The target is Internalin, from Bacteroidota.

Target sequence: MTKFSKSREKYLLEKYFNTKNKKNIPAYLSQFGCRDCDTTDEDLFFLTQYITEVNHLALGGTFVTEHGLQYLKKLNNVEYLDLRSMRLNDDNLDCILHFKNLEYLYIKFTDVTVNGISKILQSFSGLQTLIAEIPENESNFIELWQQQYPKVELIISLR

Starting minibinder sequence: MSRYRRRYPEPEYKGNAGPAGAKEWRQRQFLLNIFEIYLEQKNIDLTSKEFMANADKGQAYAKENGIELTTEKQAEEVIDEVMKKY

Predicted structure:
Amino acid sequence: MTKFSKSREKYLLEKYFNTKNKKNIPAYLSQFGCRDCDTTDEDLFFLTQYITEVNHLALGGTFVTEHGLQYLKKLNNVEYLDLRSMRLNDDNLDCILHFKNLEYLYIKFTDVTVNGISKILQSFSGLQTLIAEIPENESNFIELWQQQYPKVELIISLR
Amino acid sequence: MSRYRRRYPEPEYKGNAGPAGAKEWRQRQFLLNIFEIYLEQKNIDLTSKEFMANADKGQAYAKENGIELTTEKQAEEVIDEVMKKY
């Protein structure tokens, strides 16, 4: 169990909630994070002690590790999720599969395979955009996914 | 494949945005994501400062021209404009 010193907790409260008082912390954030910023597992842990919903969550290119991604399980709603270059893989996808209202997902430079992408597409009936990459020799999946999920804008890079 | 990590200091948190601010935030994040793909596909290497400066210009251009930045094609139109000098 991670605990914060009182000074560290006050610093994080001001940084993330613009308040010194825990009673002023909302349960909902309209947005959190920024792409390629210094966000850490500690920041995400702290956030998820108070916040249950984040509409637009940008963790891509940050210092959040595979361990820190498990804190996403404490959130019950995310609609826009950027996990570019995070340590997401087929075995830990369950950290995001509960976001029933997910509309946008960015997962390039992760270890998610075509099997994981298929599971993502199956899991999020409201998904509007998926940005991912797959090996060039598996490019036949793109057409299959487009036929099966015609409302999803698939932005798929080949590697 | 280029990996893009820790190019920028963490911005100060300013609380919850209203609907318009949330929309602008989403548009910016989408533009950044498509811009990375664009640069990768064209084998263009920008410094972190150049990348973000051109993203800022692109966001301003989109606002001036009523481009919603909700599709890849819209983002590419904006990126093509700001990248003309390269």
């Amino acid at each position: 169990m991670t605990k914060f010193s009182k000074s560290r907790e006050k610093y994080l409260l001001e940084k993330y909630f613009n308040t010194k008082n825990k009673k002023n912390i909302p349960a909902y954030l309209s947005q959190f994070g920024c792409r390629d910023c210094d966000t850490t597992d500690e920041d995400l842990f702290f956030l998820t002690q108070y916040i249950t919903e984040v509409n637009h969550l940008a963790l891509g290119g940050t210092f959040v590790t595979e361990h820190g991604l498990q804190y996403l399980k404490k959130l019950n709603n995310v609609e826009y999720l950027d996990l570019r270059s995070m340590r997401l893989n087929d075995d830990n996808l369950d950290c995001i599969l509960h976001f029933k209202n997910l509309e946008y997902l960015y997962i390039k430079f992760t270890d998610v395979t075509v099997n994981g992408i298929s599971k993502i597409l199956q899991s999020f009936s409201g998904l509007q955009t998926l940005i991912a990459e797959i090996p060039e020799n598996e490019s036949n999946f793109i057409e299959l996914w487009q036929q099966q999920y015609p409302k999803v804008e698939l932005i798929i890079s080949l590697r | 494949m280029s990996r893009y990590r820790r190019r920028y200091p963490e911005p100060e948190y300013k609380g919850n945005a209203g609907p318009a601010g949330a929309k602008e935030w989403r548009q910016r994040q989408f533009l950044l994501n498509i811009f990375e793909i664009y640069l990768e596909q064209k084998n263009i290497d920008l410094t972190s400062k150049e990348f973000m400066a051109n993203a800022d210009k692109g966001q301003a251009y989109a606002k001036e021209n009523g481009i919603e930045l909700t599709t890849e094609k819209q983002a590419e139109e904006v990126i093509d404009e700001v990248m003309k000098k390269y």

All structures and binding outcomes described here are computed rather than measured.

## Variant 1: E72Q

Next to the starting design, the E72Q variant is predicted to bind the target better. Glu72, in binder helix 3, makes a backbone hydrogen bond to target Glu153 and rests against Ile155, but it also brings two negative charges together. Glutamine keeps both contacts without the charge, so relief of repulsion is the likely explanation. This variant becomes the reference, the best design so far, on which further substitutions are made.

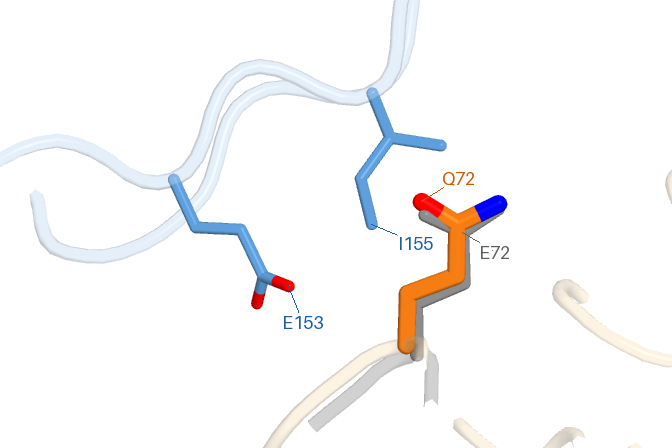
E72Q beside target Glu153 and Ile155, with the old side chain in gray, the new one in orange and target residues in blue. In every panel, a dashed line is a polar contact in that particular model; the text follows the consensus of the predictions, so the two can differ.

## Variant 2: A22R and E76L

Carrying A22R and E76L, the design is expected to bind more strongly than the reference. In binder helix 1, Ala22 only grazes target Ser30 and His56, whereas the longer arginine lies against both and reaches Asn55. Position 76, in helix 3, has no lasting target contact in either form. Elsewhere, binder Tyr13 meets target Phe17 and binder Arg26 hydrogen-bonds to target His56, while some other contacts lapse. Arg22 is the more plausible contributor, but neither substitution is tested alone. Both are carried forward.

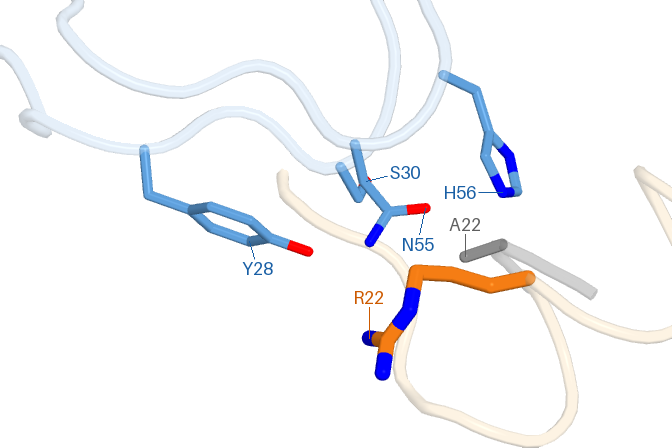
A22R with target Tyr28, Ser30, Asn55 and His56.

## Variant 3: N16Q and V78L

With N16Q and V78L, the binder is a far weaker predicted hit than the reference. Asn16, in a binder loop, hydrogen-bonds to the backbone of target Tyr28 and Ser30 and fits against Leu29, while Val78 in helix 3 has no stable target contact. The variant cannot be placed reliably on the target. Glutamine's extra methylene may push the amide out of register with the target backbone, although an effect of Leu78 cannot be excluded. Neither substitution is kept.

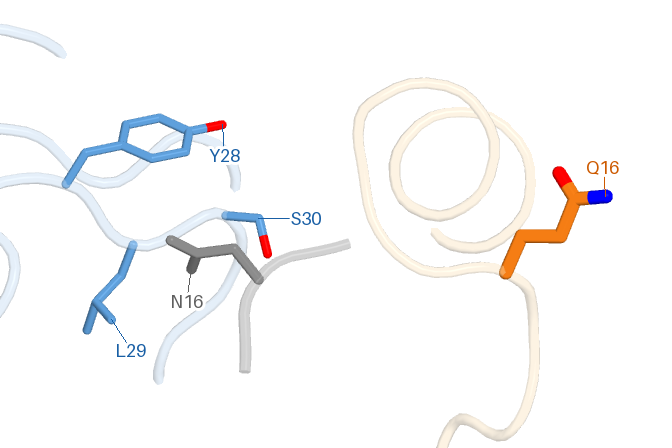
N16Q laid onto the reference pose, with target Tyr28, Leu29 and Ser30.

## Variant 4: N16M

Relative to the reference, N16M strongly disfavors complex formation in the model. Methionine still touches target Tyr28 and Leu29, but it lacks the amide through which binder Asn16 bonds to the target backbone. The binder shifts, its Tyr13 leaving target Tyr16 and Phe17 as new contacts form nearer its N-terminus. This single substitution suggests that nonpolar contact cannot replace the hydrogen bonds at position 16. Asn16 stays.

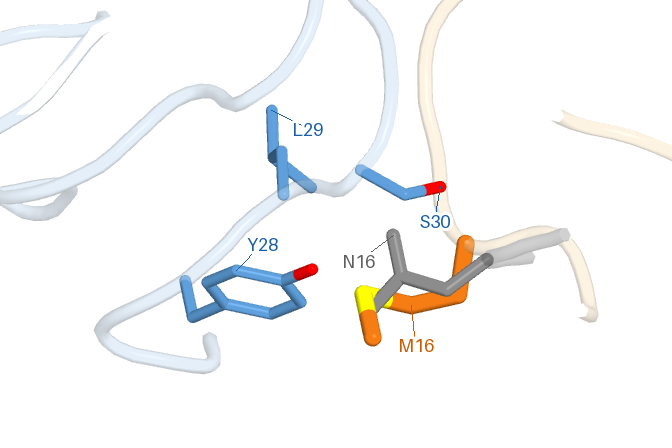
N16M with target Tyr28, Leu29 and Ser30.

## Variant 5: Q29L and E40L

The variant with Q29L and E40L is computed to bind far worse than the reference. Both positions lie in binder helix 1, where Gln29 brushes target Tyr80 and Glu40 forms a salt bridge with target Lys108. No dependable arrangement of the complex emerges after the change. Leucine cannot pair with a charge, which makes loss of the salt bridge a reasonable explanation, but the effect of Leu29 is not separated from it. Both substitutions are dropped.

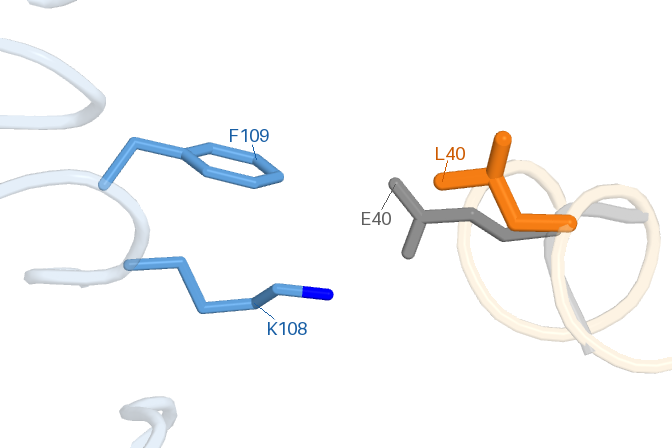
E40L laid onto the reference pose, with target Lys108 and Phe109.

## Variant 6: F30H

Carrying F30H, the design is predicted to be a stronger binder than the reference. Phe30, in binder helix 1, leans on target Ile155. Histidine instead lies against target Tyr104 and hydrogen-bonds to it, and binder Asn33 gains a hydrogen bond to the same tyrosine. The imidazole keeps a flat ring while adding polar nitrogens, which probably suits a partner that offers both a ring and a hydroxyl. The gain comes despite a new like-charge approach between binder Arg6 and target Arg35. F30H joins the reference.

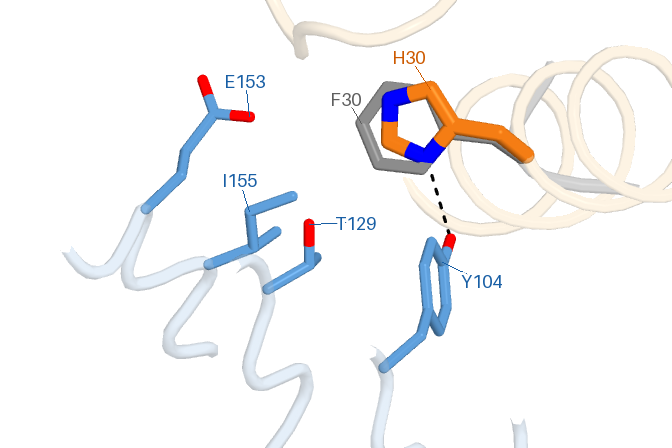
F30H with target Tyr104, Thr129, Glu153 and Ile155.

## Variant 7: N33W

The binder with N33W is a weaker computed hit than the reference. Asn33, in helix 1, hydrogen-bonds to target Tyr80 and Tyr104 and touches Tyr106 and Ile131. Tryptophan spreads over these residues and onto target Asp82 and Leu105, but it makes neither hydrogen bond, and the bond from binder His30 to target Tyr104 also disappears. Broader coverage apparently does not repay the loss of this polar network, and Asn33 is retained.

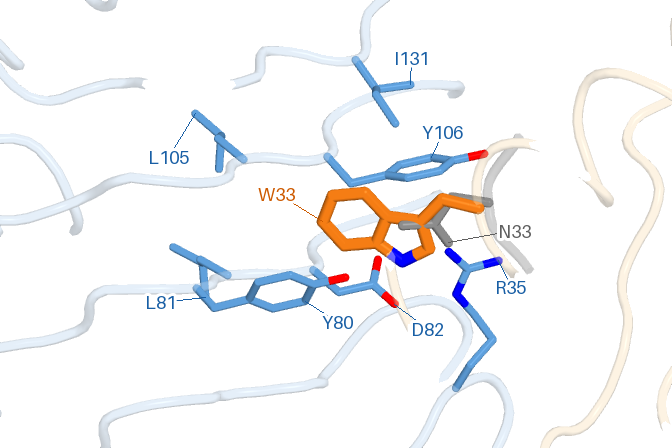
N33W with target residues including Tyr80, Asp82, Leu105, Tyr106 and Ile131.

## Variant 8: M1R

Relative to the reference, M1R seems to leave modelled complex formation unaffected. The binder's N-terminal methionine only skims target Arg84 and Phe109, and arginine finds no lasting partner. Elsewhere, binder Tyr13 gains contact with target Asn18, and binder Arg6 moves off target Arg35. The terminal side chain probably contributes little, and the substitution is not adopted.

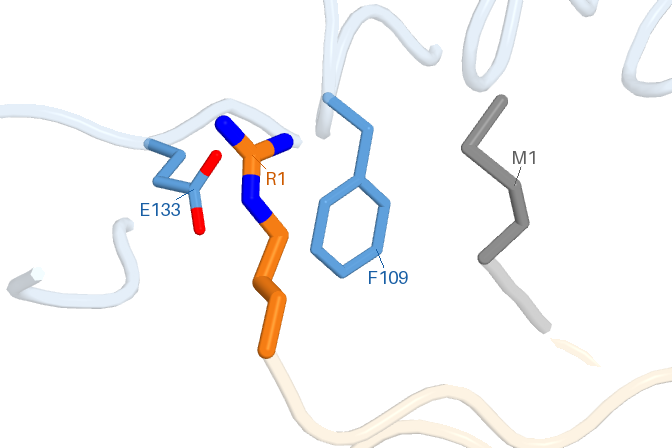
M1R with target Phe109 and Glu133, the old binder laid onto the new pose.

## Variant 9: E10L and Q72E

Next to the reference, the variant with E10L and Q72E is predicted to bind much worse. Glu10, in a binder loop, forms a salt bridge with target Lys15 and touches Cys37. Leucine removes that charge, while Q72E restores the acid that earlier sat close to target Glu153. The variant has no reliable binding mode, so its contacts cannot be read. Both changes look electrostatically unfavorable, but their shares of the loss are unknown. The reference is unchanged.

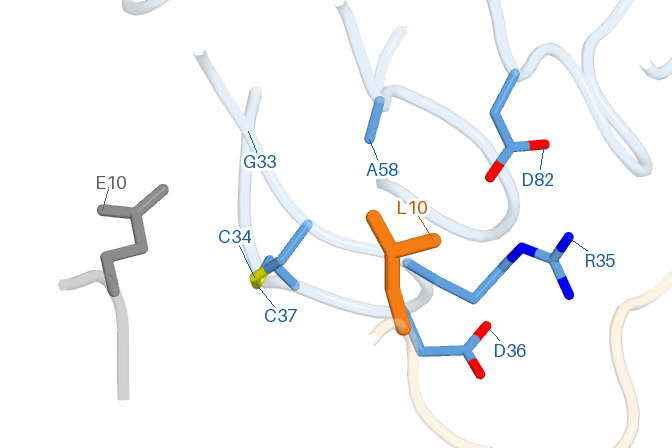
E10L laid onto the reference pose, with target residues including Cys34, Arg35, Asp36 and Cys37.

## Variant 10: R5Q

Carrying R5Q, the design is expected to bind about as well as the reference. This binder loop position makes only glancing contact with target Asp36, whether it holds arginine or glutamine. Neighboring Arg6 again leaves target Arg35 without evident benefit. Although an acid is nearby, the charge at position 5 appears dispensable. The reference keeps Arg5.

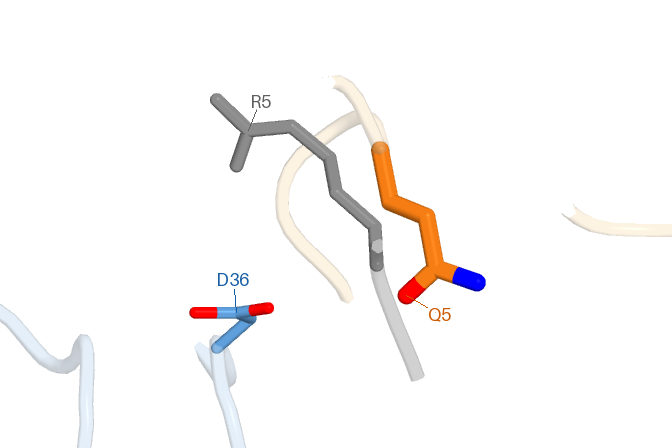
R5Q with target Asp36.

## Variant 11: K49E

With K49E, the binder is a predicted hit comparable to the reference. Position 49 lies in binder helix 2, and neither lysine nor glutamate engages the target consistently, which probably explains why even a charge reversal is tolerated. The substitution is not carried forward.

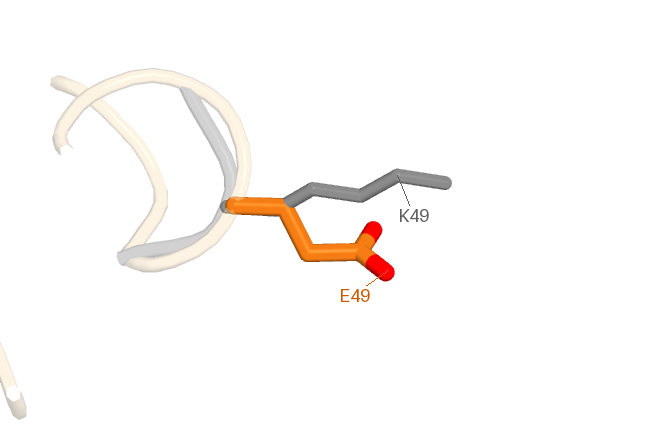
K49E, with no target residue close enough to be drawn.

## Variant 12: A17H

A17H appears neither to favor nor to disfavor the computed complex relative to the reference. Ala17, in a binder loop, makes a backbone hydrogen bond to target Ser30. Histidine preserves it and also settles against that serine. The useful interaction here seems to belong to the main chain, with little gained from a larger side chain. Ala17 remains.

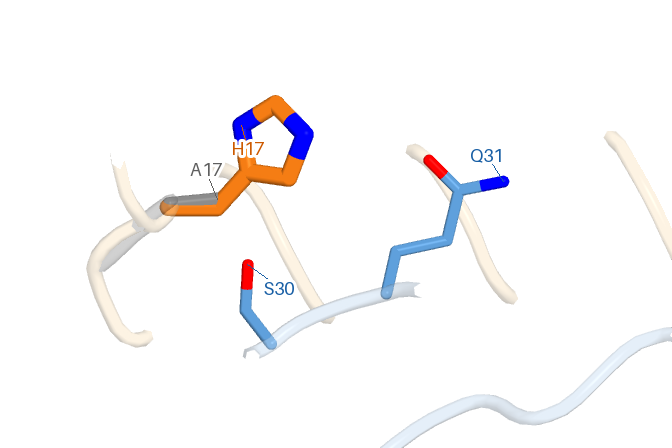
A17H with target Ser30 and Gln31.

## Variant 13: Y86R

The Y86R variant and the reference are predicted to bind about equally well. The binder's C-terminal residue has no persistent target contact as either tyrosine or arginine, so exchanging a ring for a positive charge presumably leaves the interface undisturbed. The reference keeps Tyr86.

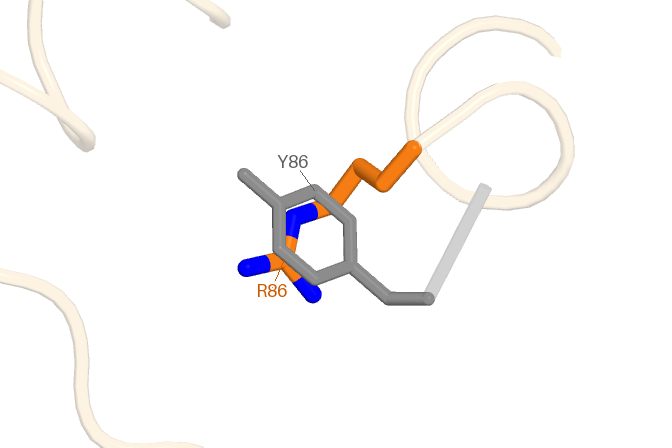
Y86R, the old binder laid onto the new pose, with no target residue close enough to be drawn.

## Variant 14: R22K and Q72E

Carrying R22K and Q72E, the design is modelled as a far weaker binder than the reference. Binder Arg22 lies against target Ser30 and Asn55, and binder Gln72 meets target Glu153 and Ile155, but the variant finds no well-defined placement. Lysine keeps the charge while giving up the flat guanidinium group, and glutamate may renew the repulsion with Glu153. Q72E is shared with variant 9, which casts suspicion on it. However, the starting design forms a modelled interface with Glu72, so this residue need not explain the whole loss. Neither change is kept.

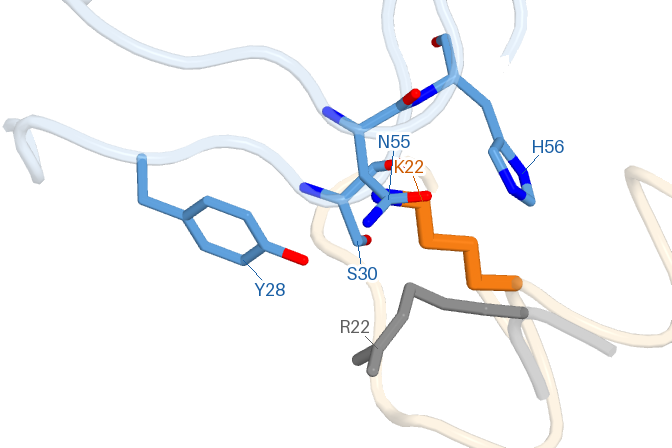
R22K laid onto the reference pose, with target Tyr28, Ser30, Asn55 and His56.

## Variant 15: W25N

The binder with W25N is a computed hit on a par with the reference. Trp25, in helix 1, covers target Gln31, His56 and Tyr80, whereas the much smaller asparagine hydrogen-bonds to His56. Binder Arg26 loses its hold on that histidine, and binder Gln29 moves against it. The new interactions may offset the lost ones, suggesting that a large ring is not essential here. Trp25 stays in the reference.

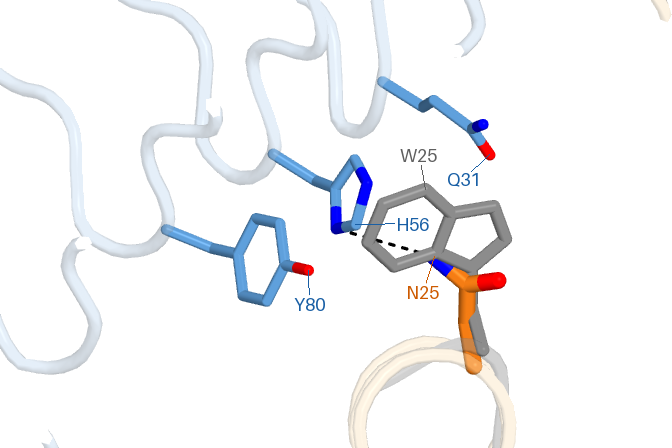
W25N with target Gln31, His56 and Tyr80.

## Variant 16: R6P and R22Q

Relative to the reference, R6P with R22Q leaves predicted complex formation about the same. Proline in the binder loop removes the like-charge contact with target Arg35 and only brushes Asp36. In helix 1, Gln22 touches target Ser30 and His56 and hydrogen-bonds to Asn55. The binder shifts, gaining a salt bridge from its Arg3 to target Glu133 but losing the one from its Glu10 to target Lys15, along with the contacts of its Tyr13 with target Phe17 and Leu29. These changes may cancel, and neither substitution is adopted.

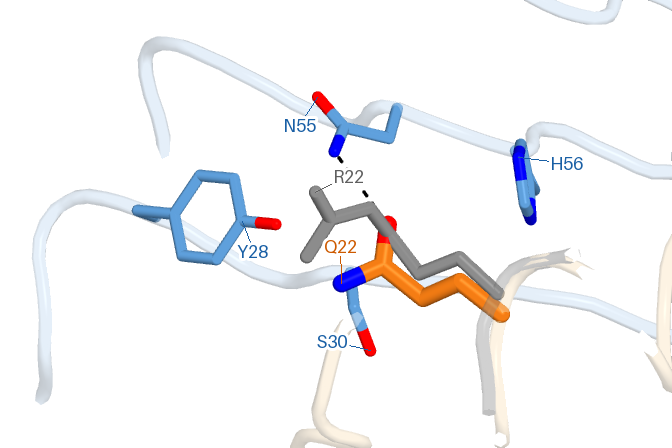
R22Q with target Tyr28, Ser30, Asn55 and His56.

## Variant 17: M1H and S2Y

Next to the reference, the variant with M1H and S2Y is expected to bind about equally well. At the binder's N-terminus, Met1 grazes target Arg84 and Phe109, and Ser2 rests on Arg84. Neither replacement holds a steady contact, which suggests that these terminal interactions matter little. The reference stands.

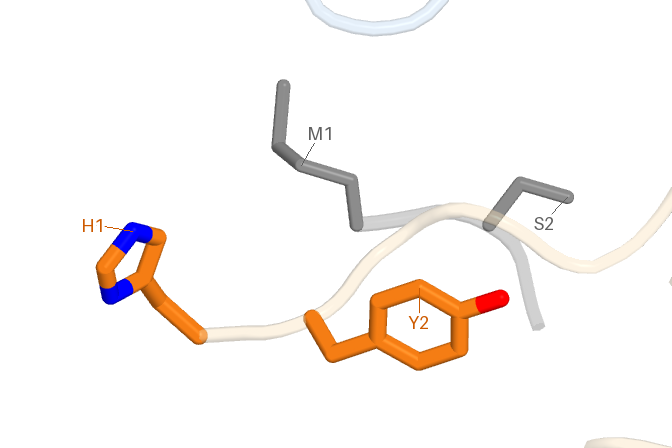
M1H and S2Y, the old binder laid onto the new pose, with no target residue close enough to be drawn.

## The resulting design

The best design overall is variant 6, which carries A22R, F30H, E72Q and E76L. It is predicted to bind far better than the starting design, and its interface is modelled with confidence.

Final sequence: MSRYRRRYPEPEYKGNAGPAGRKEWRQRQHLLNIFEIYLEQKNIDLTSKEFMANADKGQAYAKENGIELTTQKQALEVIDEVMKKY

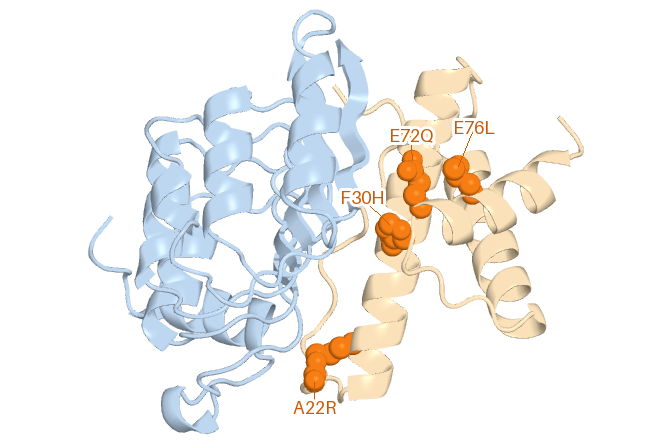
The whole final complex, with the target in pale blue, the binder in pale orange and the side chains that differ from the start as orange spheres.

The predictions favor a binder with well-matched polar groups. In the binder loop, this means the short amide of Asn16 against the backbone of target Tyr28 and Ser30. In helix 1, it means a polar ring at position 30 and a small amide at 33, both bonding to target Tyr104. In helix 3, neutral Gln72 is preferred beside target Glu153. Paired substitutions give more tentative support to arginine or glutamine at binder position 22, and to acids at 10 and 40, facing target Lys15 and Lys108 respectively.

The computed outcomes argue against replacing binder Asn16, trading the hydrogen bonds of Asn33 for bulk, or placing an acid at position 72. The binder's termini and positions 5, 17, 25 and 49 tolerate the substitutions tried, with no predicted gain in binding.